# Tuning a minibinder against a DUF3887 protein

The target is a protein from the cyanobacterium Planktothricoides that contains DUF3887, a domain of unknown function. The binding site combines a patch of strands with neighbouring helices and loops.

Target sequence: MKTSISLCLFGSLVFGTAIPAYAQAYSDVAYPEILAQSQTSEAIAQELIRLMAEGDFETAATKYDAEQKVTAENLEAEWSKFIQQNGDFKQQVEIRENLGNAVVITCEFEKQTIDLIVVLNEANEVISLNLPEN

Starting 65-residue minibinder: SEALKARIRVDLAGKNEAEIREILQVSLRQNLDALKAAGAGAGEINRRMNPFTIAFLEVYREMQQ

Backbone model:
């Protein structure tokens, strides 16, 4: 059993050490649920970036956690600003890291290659897309 | 920030990949729950989650050397 051990921005994970008190099992092998999420999270992250690059912000917004109430207009504004600074999107180059809930995808833009970070919750809904500022 | 990375280094020291993924998952859940409870909207969630996620990934990369 892997526990959903409590931690938050002000919990022990960020500012302290938090080994789950019940966490006997995950010291032995990777948990199938976490590994399965990582494969699904890759597909969702890649699709999110593709939708943004195609200008389908309506569909992109549907990938987000509904409680956050992300709108297509919000996504379009952020993406347009990012493209204005970095040039047009060209391609996804590779998945640089996948930690299950955070997927880092190296993307080529006209002006430079930039790592975009997609963060997902346990239900594989997007909670943030990091578009690095220049 | 360097202070945040220093704390994350302590938390990740000696952890294997599965443990690191679990620590990230739990931390993201807790941070998200706290932000929602405080009434944060999507923009604020994005701005608040990014520094933590970036610091976490930077420490993870250091460990992969």
């Amino acid at each position: 059993m892997k526990t959903s051990i409590s931690l938050c921005l002000f919990g022990s994970l960020v500012f302290g050490t938090a080994i789950p008190a019940y966490a006997q099992a995950y010291s032995d092998v990777a948990y199938p649920e976490i590994l399965a999420q990582s494969q699904t999270s890759e597909a969702i992250a890649q699709e999110l970036i593709r939708l943004m690059a195609e200008g389908d912000f309506e569909t992109a917004a549907t990938k987000y956690d509904a409680e956050q109430k992300v709108t297509a207009e919000n996504l379009e504004a952020e993406w347009s600003k990012f493209i204005q600074q970095n040039g047009d999107f060209k391609q996804q180059v590779e998945i640089r890291e996948n930690l299950g809930n955070a997927v880092v995808i190296t993307c080529e833009f006209e002006k430079q290659t930039i790592d975009l970070i997609v963060v997902l919750n346990e239900a594989n809904e997007v909670i943030s897309l990091n578009l690095p500022e220049n | 920030s360097e202070a945040l990375k220093a704390r994350i280094r302590v938390d990740l020291a000696g952890k294997n990949e599965a443990e690191i993924r679990e620590i990230l998952q739990v931390s993201l859940r807790q941070n998200l729950d706290a932000l929602k409870a405080a009434g944060a909207g999507a923009g604020e969630i994005n701005r608040r989650m990014n520094p933590f996620t970036i610091a976490f990934l930077e420490v993870y990369r250091e460990m992969q050397q």

The binder meets the site mainly with its second and third helices. Each design mutates the best one so far, the incumbent, and is compared with it. All structures and binding effects here, however plausible, are predictions rather than measurements.

## 1. A18L

Binder A18, in helix 2, makes no steady target contact. What is A18L predicted to do to binding?

It greatly enhances it and becomes the incumbent. The pose shifts, and leucine packs against target Y26, Y31 and I34. A longer side chain probably reaches a hydrophobic patch that alanine cannot.

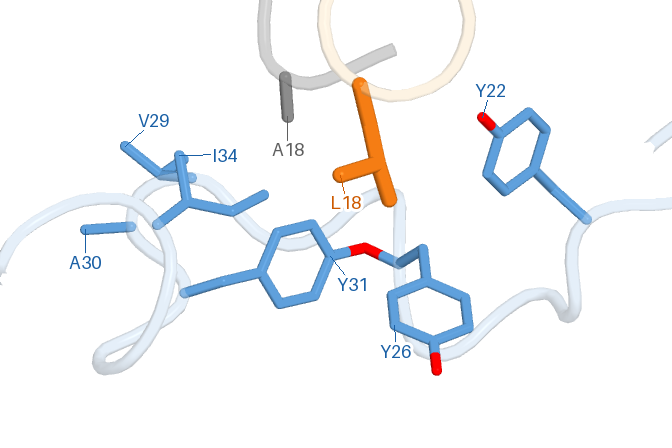
A18L near target Y26, Y31 and I34, with the old side chain gray, the new one orange and target residues blue. Only one of the repeated predictions is pictured each time, with dashes for its possible hydrogen bonds; the description keeps to bonds found in a majority of the models.

## 2. R21S

Binder R21, in helix 2, rests on target I34 and L99 and hydrogen-bonds to S38 and the N98 backbone. Does R21S improve predicted binding?

No, it is a large regression. No reliable pose emerges, so there are no new contacts to read. Serine gives up both length and positive charge, and either could matter.

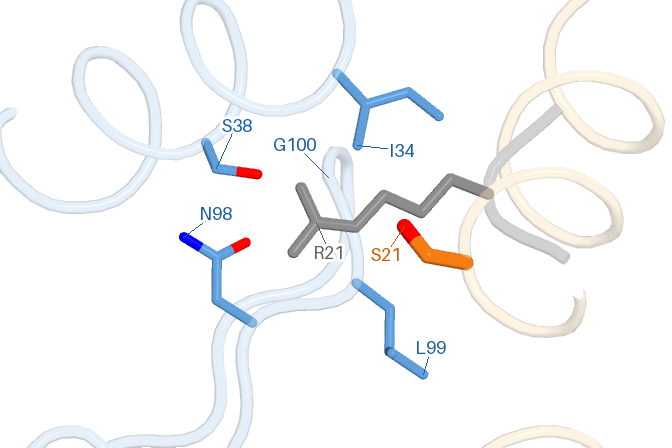
R21S near target I34, S38, N98 and L99.

## 3. R21E

R21E puts an acid in place of that same arginine. Would swapping it in improve our modelled binder?

No, it is a major setback. Glutamate still lies against target I34 and L99, but both hydrogen bonds go, and binder L24 leaves target N101. Packing alone seems insufficient, and negative charge may suit this acidic target poorly.

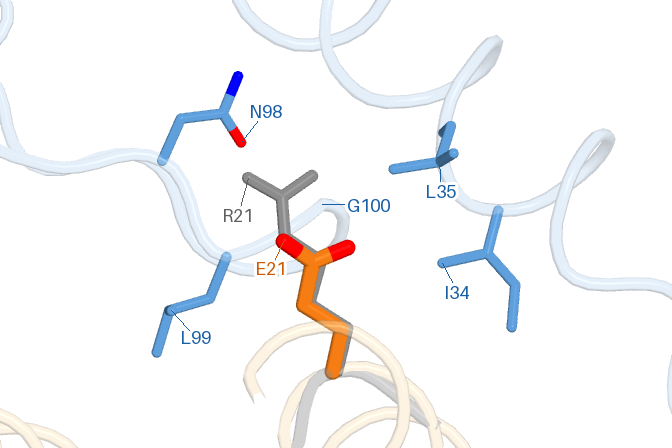
R21E near target I34, N98 and L99, with the old binder overlaid on the new pose.

## 4. M49I

Binder M49, in helix 3, only grazes target I127 and S128. Is M49I likely to strengthen binding?

Yes, binding is predicted to improve, and this is the new incumbent. Isoleucine packs against target V119 and S128, while the shifted pose brings binder Q30 onto target L13 and I19, and binder N31 to the V14 backbone. The stiffer, branched side chain may fit the strands more snugly.

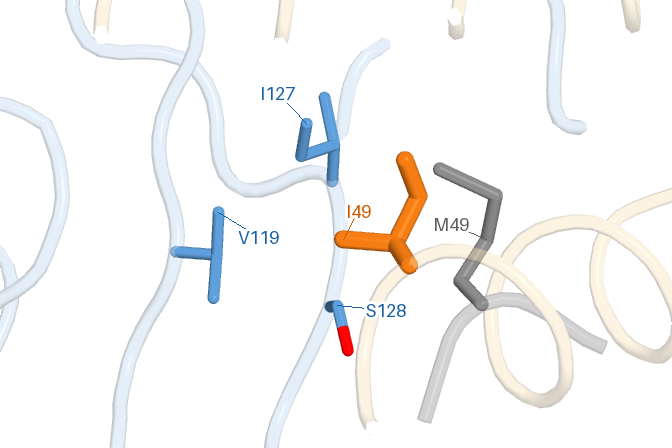
M49I near target V119, I127 and S128.

## 5. L28S

Binder L28, in helix 2, sits against target N101 and V119. How does L28S affect computed binding?

It sharply reduces it. Serine hydrogen-bonds to N101 but loses the packing, and binder Q25 loses its own hold on N101. One new polar contact apparently cannot replace leucine's hydrophobic bulk.

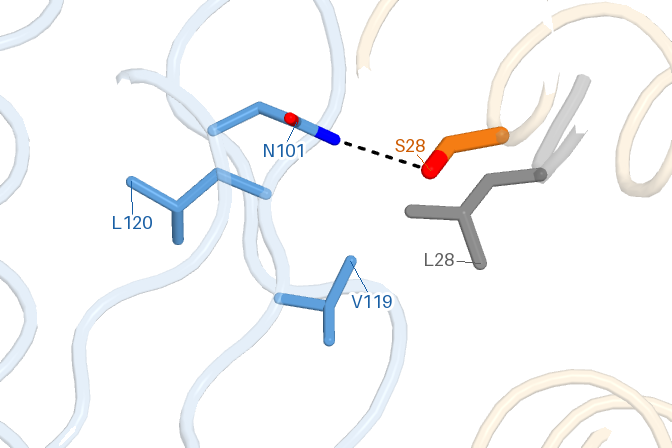
L28S near target N101, V119 and L120.

## 6. P51A

Binder P51 lies within helix 3, with no lasting target contact. Is P51A a predicted improvement?

Yes, and it takes over as incumbent. Alanine makes no steady contact either, but its neighbours gain: binder N46 packs on target S128, I49 reaches I127, and N50 hydrogen-bonds to the L129 backbone. The contacts Q30 and N31 picked up in design 4 disappear. Proline disrupts helical hydrogen bonding, so removing it probably lets the helix sit better.

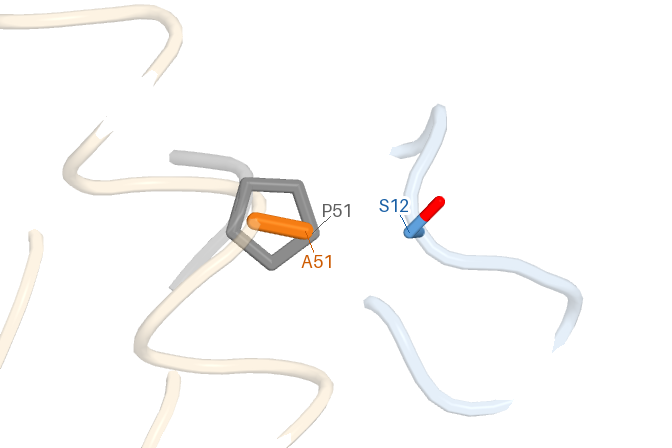
P51A near target S12.

## 7. E22R

Binder E22, in helix 2, leans on target Y22 and Y26, with a backbone hydrogen bond to Y22. Would E22R give us a better modelled binder?

No, it is a lateral change, and the incumbent stays. Arginine holds no steady contact, suggesting that glutamate's interactions here contribute little.

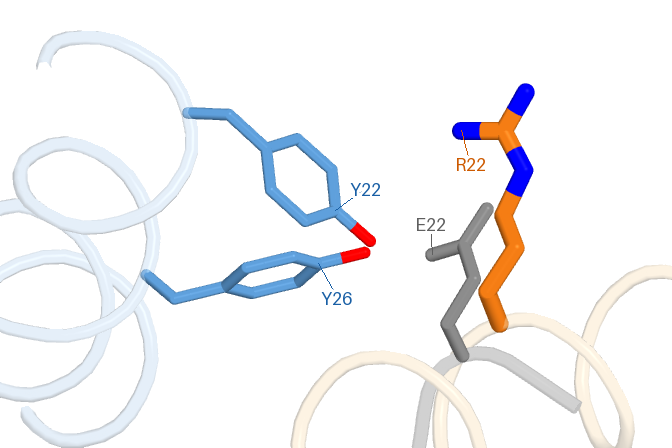
E22R near target Y22 and Y26.

## 8. A42P

Binder A42, early in helix 3, contacts target V70 in the incumbent. Is A42P expected to strengthen binding?

No, it is probably neutral. Proline merely brushes target Q68, K69, V70 and N74, while binder R61 gains packing on target R96. Helices generally accept proline near their start, which may explain the tolerance.

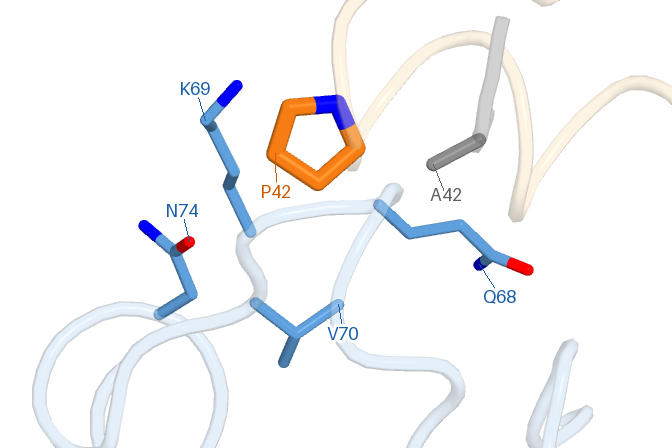
A42P near target Q68, K69, V70 and N74.

## 9. R7K

Binder R7, in helix 1, lies against target F15. What does R7K mean for predicted binding?

It is essentially unaltered. Lysine keeps no steady contact, and binder L18 slips off target Y31 as the pose moves. Neither contact seems essential by itself.

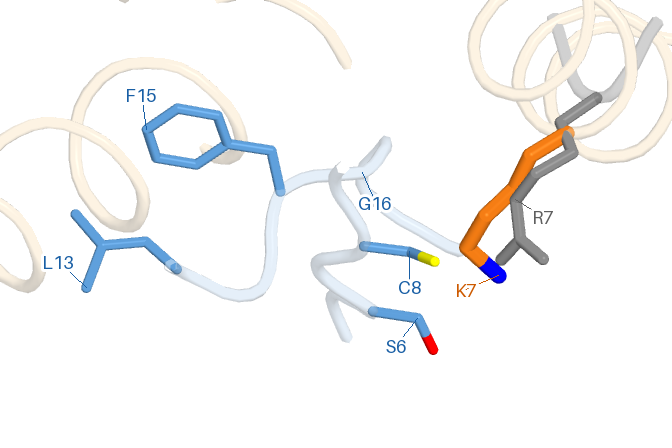
R7K near target L13, F15 and G16.

## 10. R21K

Binder R21 still packs on target I34 and L99 and hydrogen-bonds to S38 and N98. Does R21K improve computed binding?

No, it is neither better nor worse, so arginine stays. Lysine keeps the packing without either hydrogen bond. Glutamate has those same contacts and fares far worse, which suggests that positive charge on a long side chain matters more than the bonds.

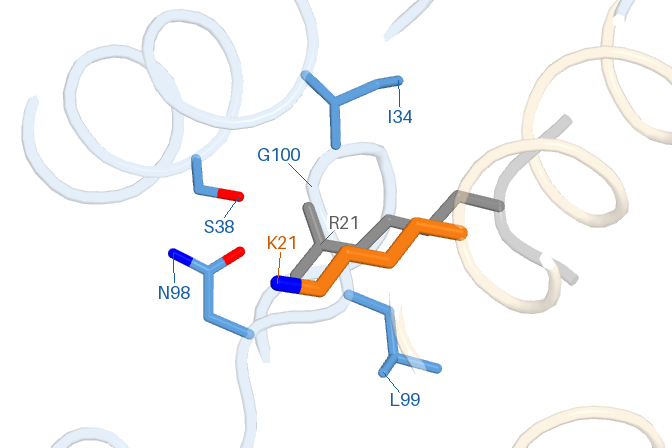
R21K near target I34, S38, N98 and L99.

## 11. L18K

Binder L18 covers target Y26, Y31 and I34. Would switching to L18K improve the modelled binder?

No, it is a sideways move. Lysine packs only against Y31. Its long hydrocarbon stem may partly stand in for leucine, offering reach that alanine lacks.

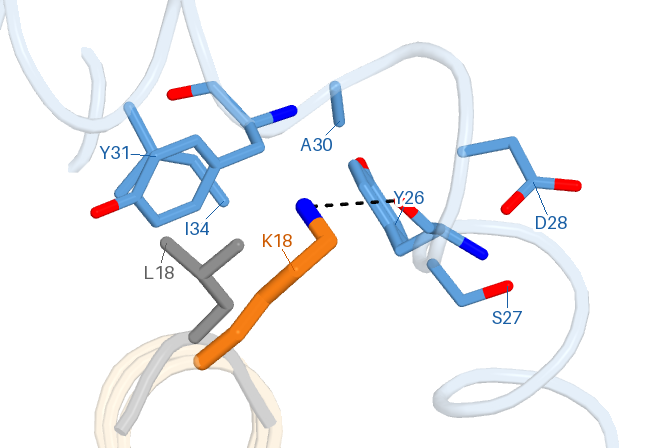
L18K near target Y26, Y31 and I34.

## 12. R48D

Binder R48, in helix 3, just skims target F10. Is R48D likely to strengthen binding?

No, the prediction is about level. Aspartate has no steady target contact. Unlike position 21, this peripheral spot seems indifferent to charge reversal.

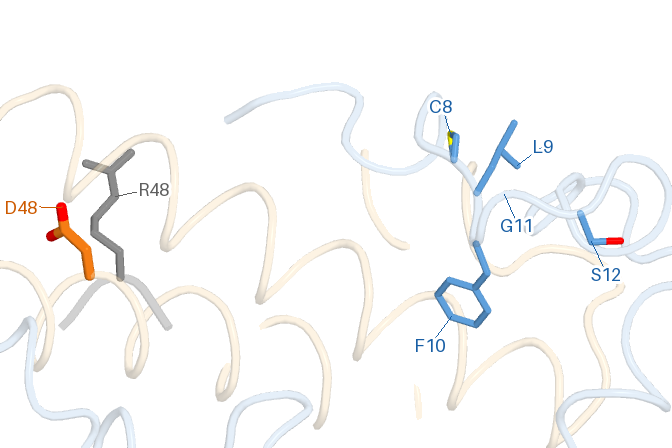
R48D near target L9, F10 and G11.

## 13. A38M

Binder A38, in helix 2, has no persistent target contact. What is the expected effect of A38M on binding?

It stays much the same. Methionine finds no steady partner either, and extra hydrophobic bulk presumably helps only where it meets a surface.

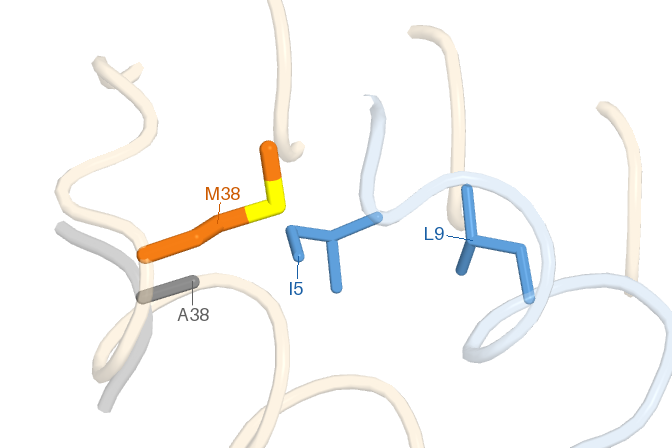
A38M near target I5 and L9.

## 14. N31Q

Binder N31, in helix 2, lightly touches target C8 and V14. Does N31Q bring a predicted gain in binding?

No, nor a real loss. The longer amide makes no steady contact, and asparagine's faint ones probably add little.

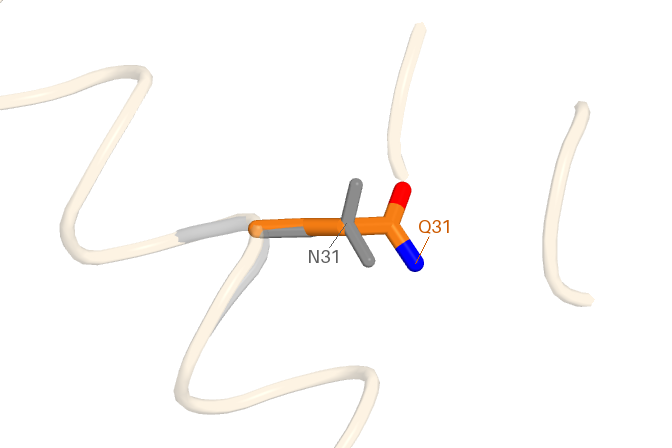
N31Q, with the old binder overlaid on the new pose and no target residue close enough to draw.

## 15. R7V

R7V replaces the binder arginine resting on target F15 with a small, branched residue. Would it be an upgrade in modelled binding?

No, the two are roughly even. Valine only grazes target L9. As with lysine, giving up this contact with F15 appears to cost little.

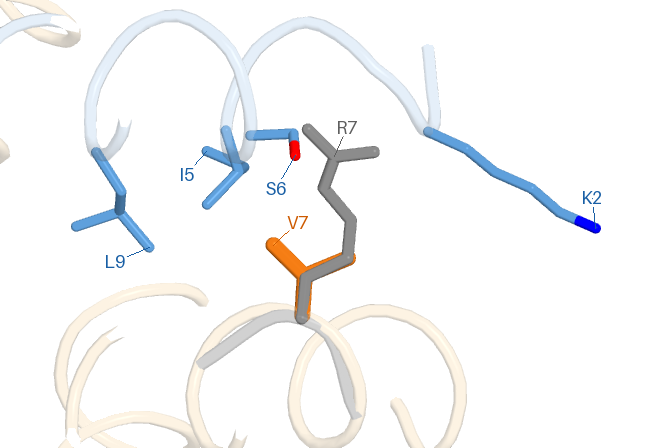
R7V near target I5, S6 and L9.

## 16. N50S

Binder N50, in helix 3, packs on target N130 and hydrogen-bonds to S128 and the L129 backbone. Is N50S expected to tighten binding?

No, it is probably neutral. Serine keeps the N130 contact and drops both hydrogen bonds. These may be worth little if water can satisfy the same groups.

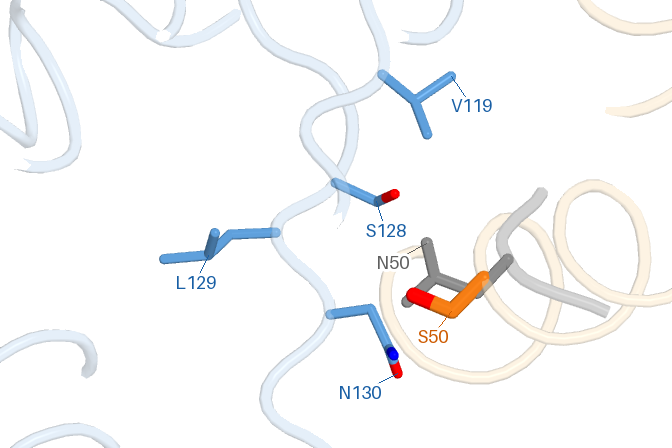
N50S near target S128, L129 and N130.

## What this target wants

The best design is design 6, carrying A18L, M49I and P51A. It is predicted to bind far better than the start, with a confidently modelled interface.

Final sequence: SEALKARIRVDLAGKNELEIREILQVSLRQNLDALKAAGAGAGEINRRINAFTIAFLEVYREMQQ

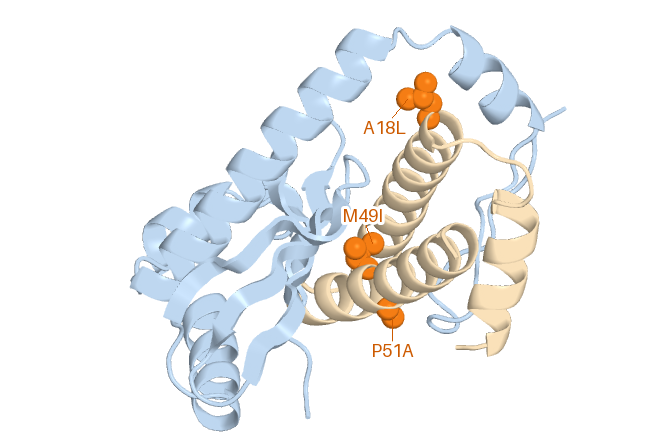
The final complex, with the target pale blue, the binder pale orange and side chains that differ from the start as orange spheres.

The predictions favor a long, positively charged residue at binder position 21, arginine or lysine, lying across target I34 and L99. They favor leucine at 28 against target V119, and isoleucine at 49 against V119, I127 and S128. Position 18 needs enough reach for the patch of target Y26, Y31 and I34, and leucine and lysine both serve. Position 51 does better with helix-friendly alanine than with proline.

Binder L24, F56, L57 and Y60 also gather around target L99, and salt bridges join binder R29 to target E122, K36 to D65 and E67, and R61 to E97. These positions are never mutated, so their individual worth is untested.

The substitutions tried at binder positions 7, 22, 31, 38, 42, 48 and 50 make little predicted difference. The models argue against serine or glutamate at 21, serine at 28, alanine at 18, and proline in the middle of helix 3.